# Side-chain preferences at the interface of a minibinder and Rhodothermus cytochrome c

The target was a class I cytochrome c from Rhodothermus, or possibly one domain of that protein.

Target sequence: MRTLQVVLLGLAVLAACRSEGQTPSASSEDQVLQLGRRVFQNYCATCHQPNGQGVPGIYPPLTPNEWVQGDKGRLIRLVLHGAQGEMKVGEEVYNNVMTAHDFLTDEQIAAVLTFIRQNFGNQADPVTPEEVAAVRAASRQQGPWDPAVLWEQTGIPQGGD

The binder was a helical miniprotein of 63 residues.

Starting design: METPEEVFDEYLKAAKNPEAKKFALLMKENFEKQIKEKPSPEYEKLYAQGAKAQMRAEALRQQ

Folding the sequences together gives this model.
Amino acid sequence: MRTLQVVLLGLAVLAACRSEGQTPSASSEDQVLQLGRRVFQNYCATCHQPNGQGVPGIYPPLTPNEWVQGDKGRLIRLVLHGAQGEMKVGEEVYNNVMTAHDFLTDEQIAAVLTFIRQNFGNQADPVTPEEVAAVRAASRQQGPWDPAVLWEQTGIPQGGD
Amino acid sequence: METPEEVFDEYLKAAKNPEAKKFALLMKENFEKQIKEKPSPEYEKLYAQGAKAQMRAEALRQQ
């Protein structure tokens, strides 16, 4: 029957197209990291350097340390409102100023913190825009933070704050 | 090549509001506290580049 071979050819073509439509679910995570990379390049890399190594004696590294891989709420507060004064990062002490970045959107801050927490040798869980929004709403602190005070400012505020 | 002092002074001269002036003075004071001897040219370059980036970010914050 000639019509049977035409149907089989049609099914094979449709099956090939359907296989091409299976995009990996990781594409949304890649888009977050791409945005985070752009925000990092635009607002962070001049100080922390493109490789996240910082500048000895001036700007702290973003390689694995207790600030980058630690409490997300504390890290969000640091980026939103900045810091001034002595700050221990690993075994080193820095004493500089980081300006507030609260002009960035919650999405931009979540993306750049996710990028930092998953690059430069870090392997920490992502930051969401909802977590940034919660911290922003609860932390009306005008910058910059004293790092010793900021160290105790932990957690993501729960609803109703 | 701009020095950190030139960066702070140019921004202070251009600053239009008290909060922008306050931030620039904070950065200048912080730099002066850390300088005990004439810094290397490389130290000054890297410091000045970061200072300019922070002043741009502060200007965006003040809009």
């Amino acid at each position: 029957m000639r019509t049977l071979q035409v149907v089989l050819l049609g099914l094979a073509v449709l099956a090939a197209c359907r296989s091409e439509g299976q995009t990996p679910s990781a594409s949304s995570e890649d888009q977050v990291l791409q945005l985070g990379r752009r925000v990092f390049q635009n607002y962070c890399a001049t100080c922390h350097q493109p490789n996240g190594q910082g500048v000895p004696g001036i700007y702290p590294p973003l390689t694995p340390n207790e600030w980058v891989q630690g409490d997300k709420g504390r890290l969000i507060r640091l980026v939103l409102h900045g810091a001034q004064g002595e700050m221990k990062v690993g075994e080193e002490v820095y004493n500089n100023v980081m300006t507030a970045h609260d002009f960035l959107t919650d999405e931009q801050i979540a993306a750049v913190l996710t990028f930092i927490r998953q690059n430069f040798g870090n392997q920490a869980d992502p930051v969401t825009p909802e977590e940034v929004a919660a911290v922003r709403a609860a932390s009306r602190q005008q910058g910059p933070w004293d790092p010793a005070v900021l160290w105790e400012q932990t957690g993501i505020p729960q609803g109703g704050d | 090549m701009e020095t950190p002092e030139e960066v702070f002074d140019e921004y202070l001269k251009a600053a239009k509001n008290p909060e922008a002036k306050k931030f620039a003075l904070l950065m200048k004071e912080n730099f002066e506290k850390q300088i005990k001897e004439k810094p290397s040219p490389e130290y000054e370059k890297l410091y000045a580049q970061g200072a300019k980036a922070q002043m741009r970010a502060e200007a965006l914050r003040q809009q």

The site consisted mostly of target loops: Gln49, the stretch from Val55 to Tyr59, Gln84 and Gly85, and the stretch from Asn96 to Phe103. Helical Thr46 and Cys47 and the strand residue Asn95 completed it. The binder faced this surface with its second and third helices.

All complexes were modeled, and all binding outcomes were computed rather than measured. Each variant carried substitutions in the binder and was compared with the current lead, initially the starting design.

## Polar contacts along the target's Asn95–Phe103 segment

The first variant, R61I, replaced an arginine in helix 3 that packed against the target's Ala100, Asp102 and Phe103 and formed a salt bridge with Asp102. Predicted affinity was much lower, and the model could not place the binder reliably. Isoleucine is short and uncharged, so it probably could neither reach as far along this loop nor pair with the aspartate.

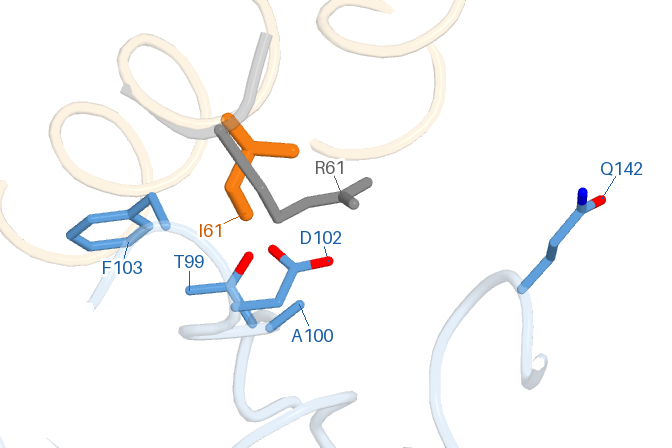
R61I beside the target's Ala100, Asp102 and Phe103, with the old side chain in gray, the new one in orange and target residues in blue. In every panel, a dashed line is a polar contact in that particular model; the text goes by what most predictions agree on, which may be fewer bonds.

Q34T altered a helix 2 glutamine that hydrogen-bonded to the backbone of the target's Asn95. This was predicted to diminish binding sharply, leaving no well-defined binding mode. Threonine lacks the amide, and its branching close to the backbone suits helices poorly; either feature may have contributed.

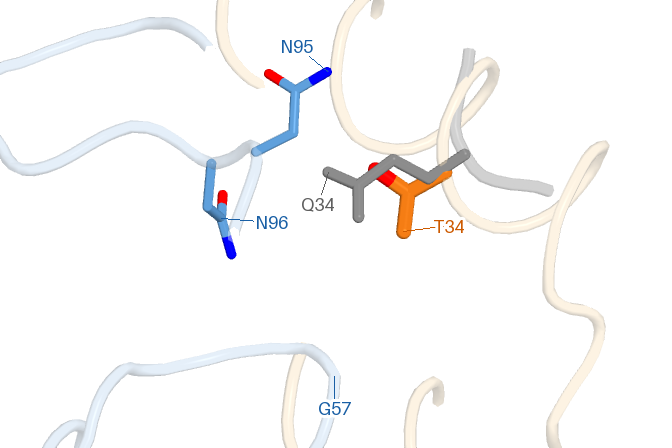
Q34T superimposed on the starting design's pose, near the target's Gly57, Asn95 and Asn96.

In helix 3, E58K reversed the charge of a glutamate that hydrogen-bonded to the target's Thr99. The variant was expected to reduce affinity greatly, and its position on the target was uncertain. A carboxylate can accept a hydrogen bond from threonine whereas a charged lysine can only donate, which suggested that this position needed an acceptor.

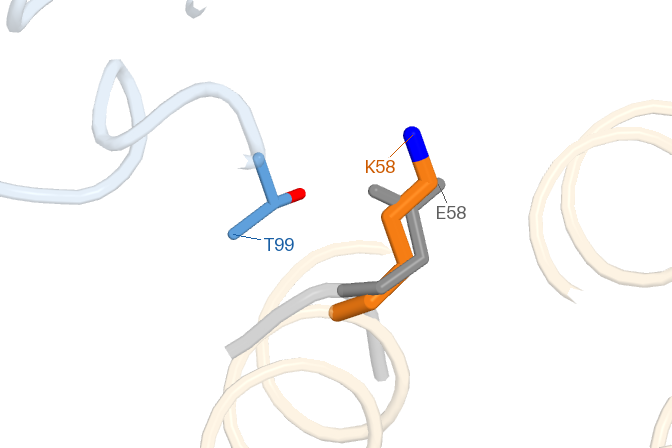
E58K overlaid on the starting design's pose, beside the target's Thr99.

The binder's Gln54, also in helix 3, hydrogen-bonded to the backbone of the target's Val97 and Thr99 and lay against Met98. Replacing it through Q54L was predicted to be severely damaging. No dependable complex emerged. Leucine has similar bulk but no polar tip, and would likely leave those backbone groups covered without partners.

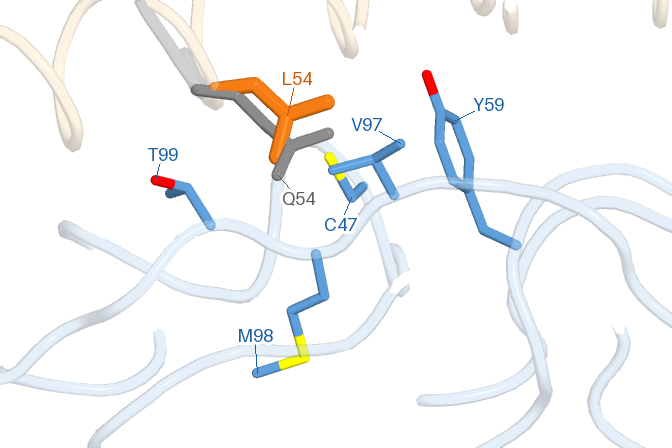
Q54L with the target's Cys47, Tyr59, Val97, Met98 and Thr99.

Y47R changed a helix 3 tyrosine that rested on the target's Ile58, hydrogen-bonded to Asn96 and made a backbone hydrogen bond with Tyr59. Predicted affinity fell steeply, and the binder's orientation was unresolved. A flexible, charged arginine was presumably a poor replacement for a ring that covered a hydrophobic side chain while holding a hydroxyl in place.

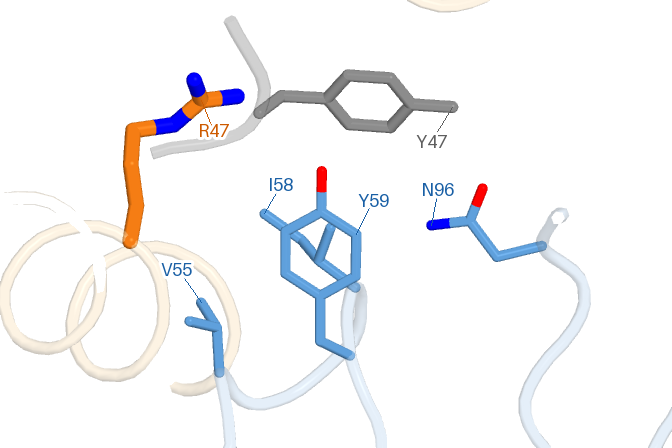
Y47R placed on the starting design's pose, among the target's Val55, Ile58, Tyr59 and Asn96.

Q34R+A51G combined replacement of the glutamine bonded to the target's Asn95 with removal of a helix 3 methyl group that only grazed the target's Tyr59. The pair was predicted to diminish binding greatly and gave no trustworthy pose. Arginine may have fitted poorly, or glycine may have loosened the helix, but the effects could not be separated. The starting design remained the current lead.

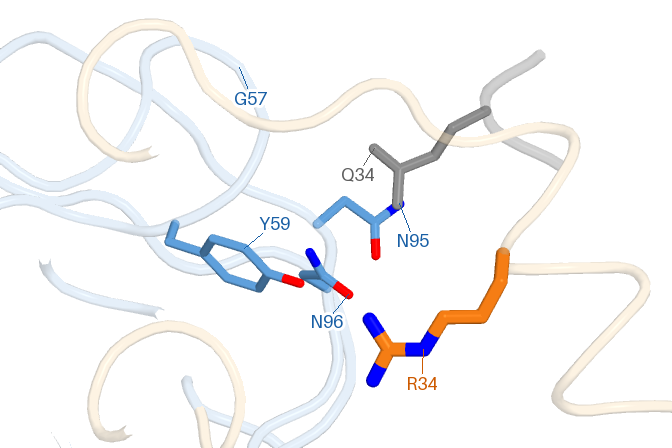
Q34R superimposed on the starting design's pose, with the target's Gly57, Tyr59, Asn95 and Asn96.

## Helix 2 and the adjoining loop

N30F+L60F introduced a phenylalanine into each contacting helix. In helix 2, Asn30 had hydrogen-bonded to the target's Asn96 and Asn95 backbone and packed on Asn96 and Val97; in helix 3, Leu60 had leaned on the target's Phe103. The combination was predicted to boost binding and became the current lead. Phe30 spread across the target's Gln84, Gly85 and Asn95 to Val97, while Phe60 made no persistent contact. The binder's Tyr43 also gained contact with the target's Val55, and its Gln54 with the target's Cys47 and Thr99. Broader packing may have helped, although neither substitution could be credited alone.

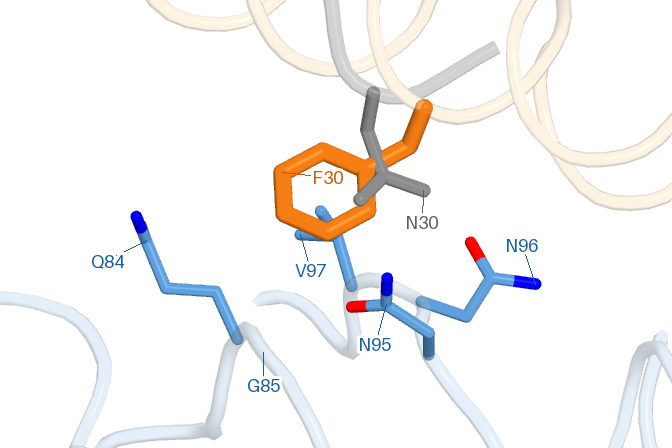
N30F against the target's Gln84, Gly85, Asn95, Asn96 and Val97.

Q34N shortened the binder's Gln34, which by then only brushed the target's Gly57, Ile58 and Asn95. This substitution was expected to enhance affinity and was carried forward. Asn34 hydrogen-bonded to and packed against the target's Asn95, and the binder's Ile35 came to rest on the target's Asn96. Unlike threonine, asparagine preserved the amide, and its shorter reach perhaps suited the spacing in this design.

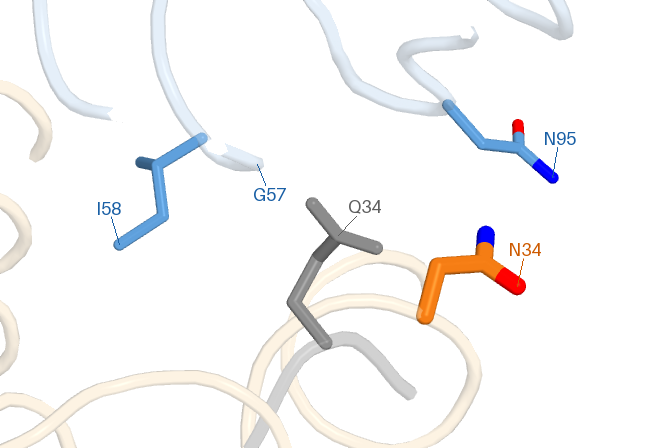
Q34N near the target's Gly57, Ile58 and Asn95.

P39L lay in the loop between helices 2 and 3, where the proline had no lasting contact with the target. It was predicted to be advantageous, and the variant became the current lead. Leu39 reached the target's Ile58, plausibly extending the hydrophobic cover provided by the binder's Tyr47. The predicted gain came even though Phe30 lost contact with the target's Gln84 and Asn34 lost its hydrogen bond and packing with the target's Asn95, implying that these contacts were dispensable here.

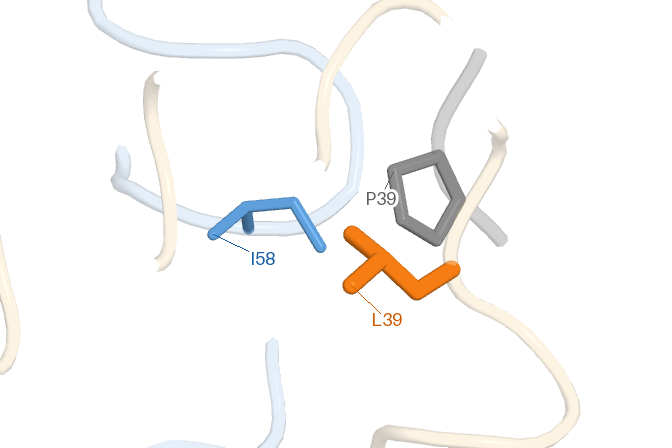
P39L beside the target's Ile58.

## Side chains facing the target's Val55 and Val97

L46Y enlarged a helix 3 leucine that packed on the target's Val55. The substitution was predicted to be tolerated, with no clear benefit, and was not retained. Tyrosine contacted the same valine, so either side chain apparently supplied enough nonpolar surface.

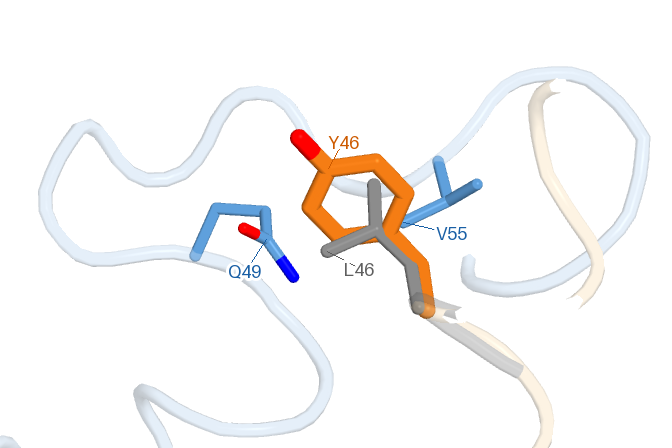
L46Y with the target's Gln49 and Val55.

In helix 2, L26K put a charge in place of a leucine lying against the target's Val97. Predicted affinity was essentially unchanged, and the current lead stood. Lys26 made no stable contact, while Phe30 regained the target's Gln84. The binder's Phe23 and Phe30 also covered the valine, which may have made the leucine redundant.

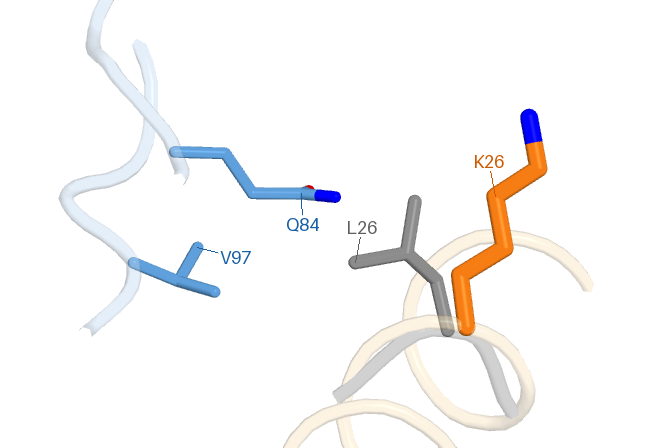
L26K near the target's Gln84 and Val97.

## The middle of helix 3 and the neighboring face of helix 2

G50L added a side chain at a helix 3 glycine that lightly touched the target's Thr46, Cys47 and Tyr59. It was expected to reduce affinity substantially. Leu50 packed on the target's Thr46 and Tyr59, and Phe30 and Asn34 recovered their earlier contacts. However, the binder's Leu46 left the target's Val55, and its Tyr47 and Ala51 lost their backbone hydrogen bonds with the target's Tyr59. The added bulk probably propped the helix away from the surface.

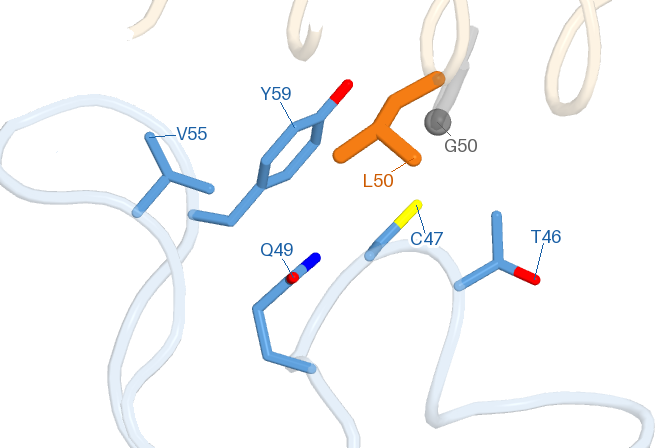
G50L among the target's Thr46, Cys47, Gln49, Val55 and Tyr59.

Q54L was then applied to the current lead, whose Gln54 bonded to the backbone of the target's Val97 and Thr99 and packed on Met98 and Thr99. Predicted affinity was again far lower. This time the contacts could be read: Leu54 packed on the target's Cys47 and Thr99, but the hydrogen bonds were gone. Nonpolar packing seemingly could not replace them.

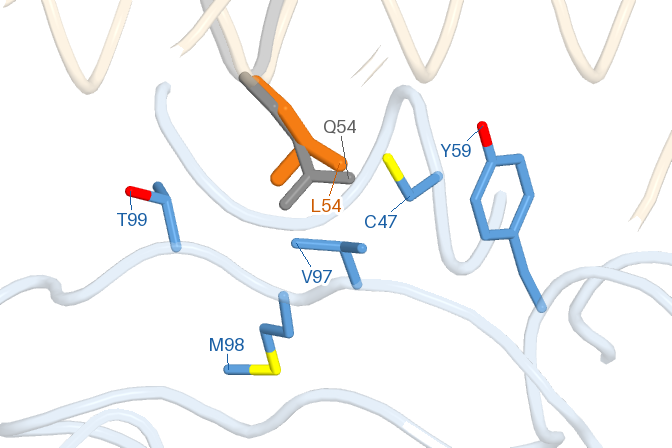
Q54L in the current lead, with the target's Cys47, Tyr59, Val97, Met98 and Thr99.

F30V+N34Q changed Phe30, which covered the target's Gly85 and Asn95 to Val97, together with Asn34, which only skimmed Asn95. The pair was predicted to leave binding about the same and was not kept. Val30 touched only the target's Asn96 and Val97, while Gln34 hydrogen-bonded to and packed on Asn95. The binder's Met27 also met the target's Val97, and its Gln54 met the target's Cys47. These gains may have offset the smaller side chain, or neither substitution may have mattered much.

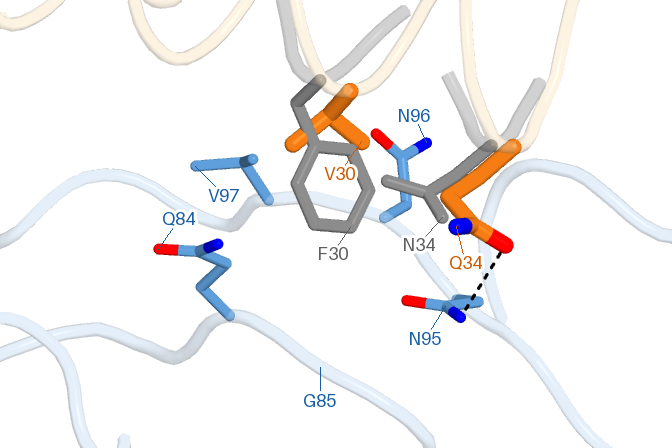
F30V+N34Q facing the target's Gln84, Gly85, Asn95, Asn96 and Val97.

G50A+E58P paired substitutions at the glycine close to the target's Thr46, Cys47 and Tyr59 and the glutamate bonded to the target's Thr99. The variant was predicted to be highly damaging, and no convincing pose was found. Proline would remove the carboxylate and distort helix 3, while alanine might crowd a tight spot. The cost of alanine alone remained unknown.

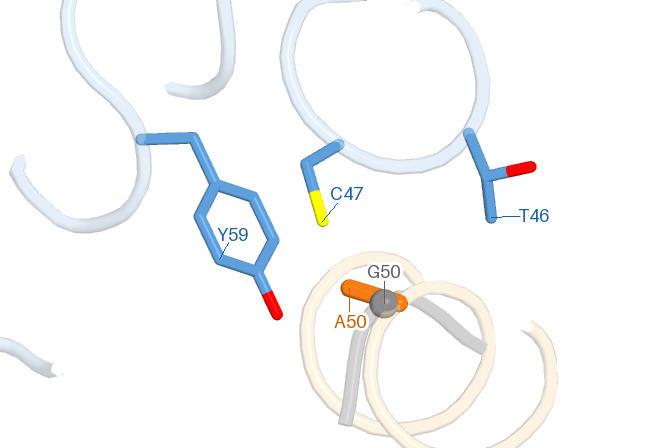
G50A overlaid on the current lead's pose, near the target's Thr46, Cys47 and Tyr59.

## The patch around the target's Gly85 and Asn96

F30W enlarged the ring that lay over the target's Gly85 and Asn95 to Val97. Little change in affinity was expected, so phenylalanine stayed. Trp30 packed on the target's Gln84, Gly85, Asn96 and Val97 and hydrogen-bonded to the Asn95 backbone, while Gln54 gained contact with the target's Cys47. The patch apparently had room for a larger ring, but the contacts did not explain the lack of benefit.

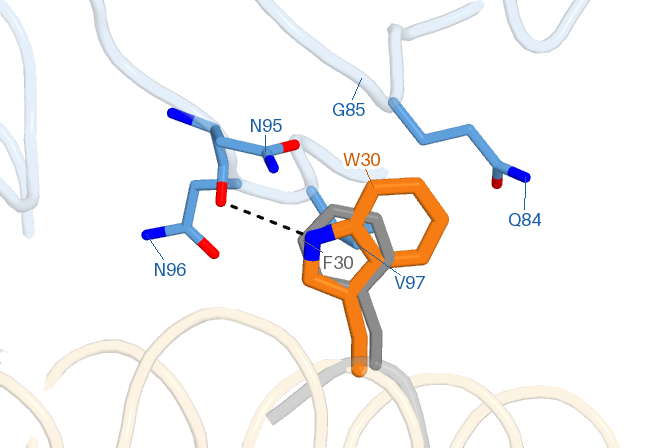
F30W over the target's Gln84, Gly85, Asn95, Asn96 and Val97.

F30N exchanged the same phenylalanine for the original asparagine, giving up the ring that spanned this patch. This too was predicted to be tolerated, and the current lead was kept. Asn30 touched only the target's Val97, but Asn34 bonded to and packed on the target's Asn95 again, and Leu46 reached the target's Gln49. Other contacts may have compensated. An aromatic residue at position 30 thus appeared unnecessary in this background, a further reason not to credit Phe30 alone for the earlier predicted gain.

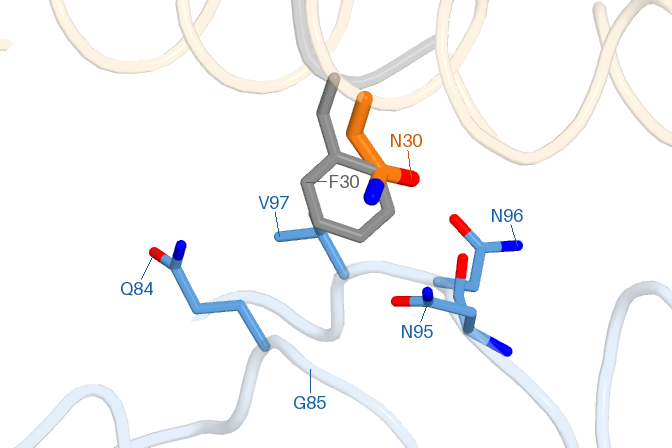
F30N with the target's Gln84, Gly85, Asn95, Asn96 and Val97.

## The interface as a whole

The best design carried N30F+Q34N+P39L+L60F. Its predicted binding was much stronger than that of the starting design, and its interface was modeled with confidence. In this complex, Phe60 did pack against the target's Phe103.

Final design: METPEEVFDEYLKAAKNPEAKKFALLMKEFFEKNIKEKLSPEYEKLYAQGAKAQMRAEAFRQQ

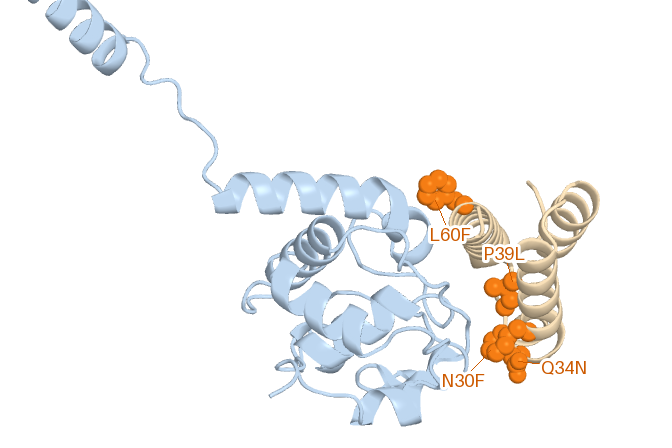
The whole final complex, with the target in pale blue, the binder in pale orange and side chains that differ from the start as orange spheres.

The predictions favored a binder anchored by helix 3. Its Gln54 supplied an amide for the backbone of the target's Val97 and Thr99, its Glu58 an acceptor for the target's Thr99, and its Arg61 a long, positive side chain for the target's Asp102. Tyr47 provided a ring over the target's Ile58, and Gly50 appeared to let the helix approach closely enough for backbone hydrogen bonds with the target's Tyr59.

Around this core, the predictions favored leucine at binder position 39, against the target's Ile58, and an amide at position 34, near the target's Asn95, with asparagine preferred in the only direct comparison. Position 46 accepted leucine or tyrosine, and position 26 leucine or lysine. Position 30 accepted phenylalanine, tryptophan or asparagine, as well as valine when paired with Gln34.

The changes to avoid, by these predictions, were hydrophobic replacements of Gln54 or Arg61, charge reversal at position 58, arginine at 47, threonine at 34 and a bulky side chain at 50. Q34R+A51G and G50A+E58P were also disfavored, though only as pairs.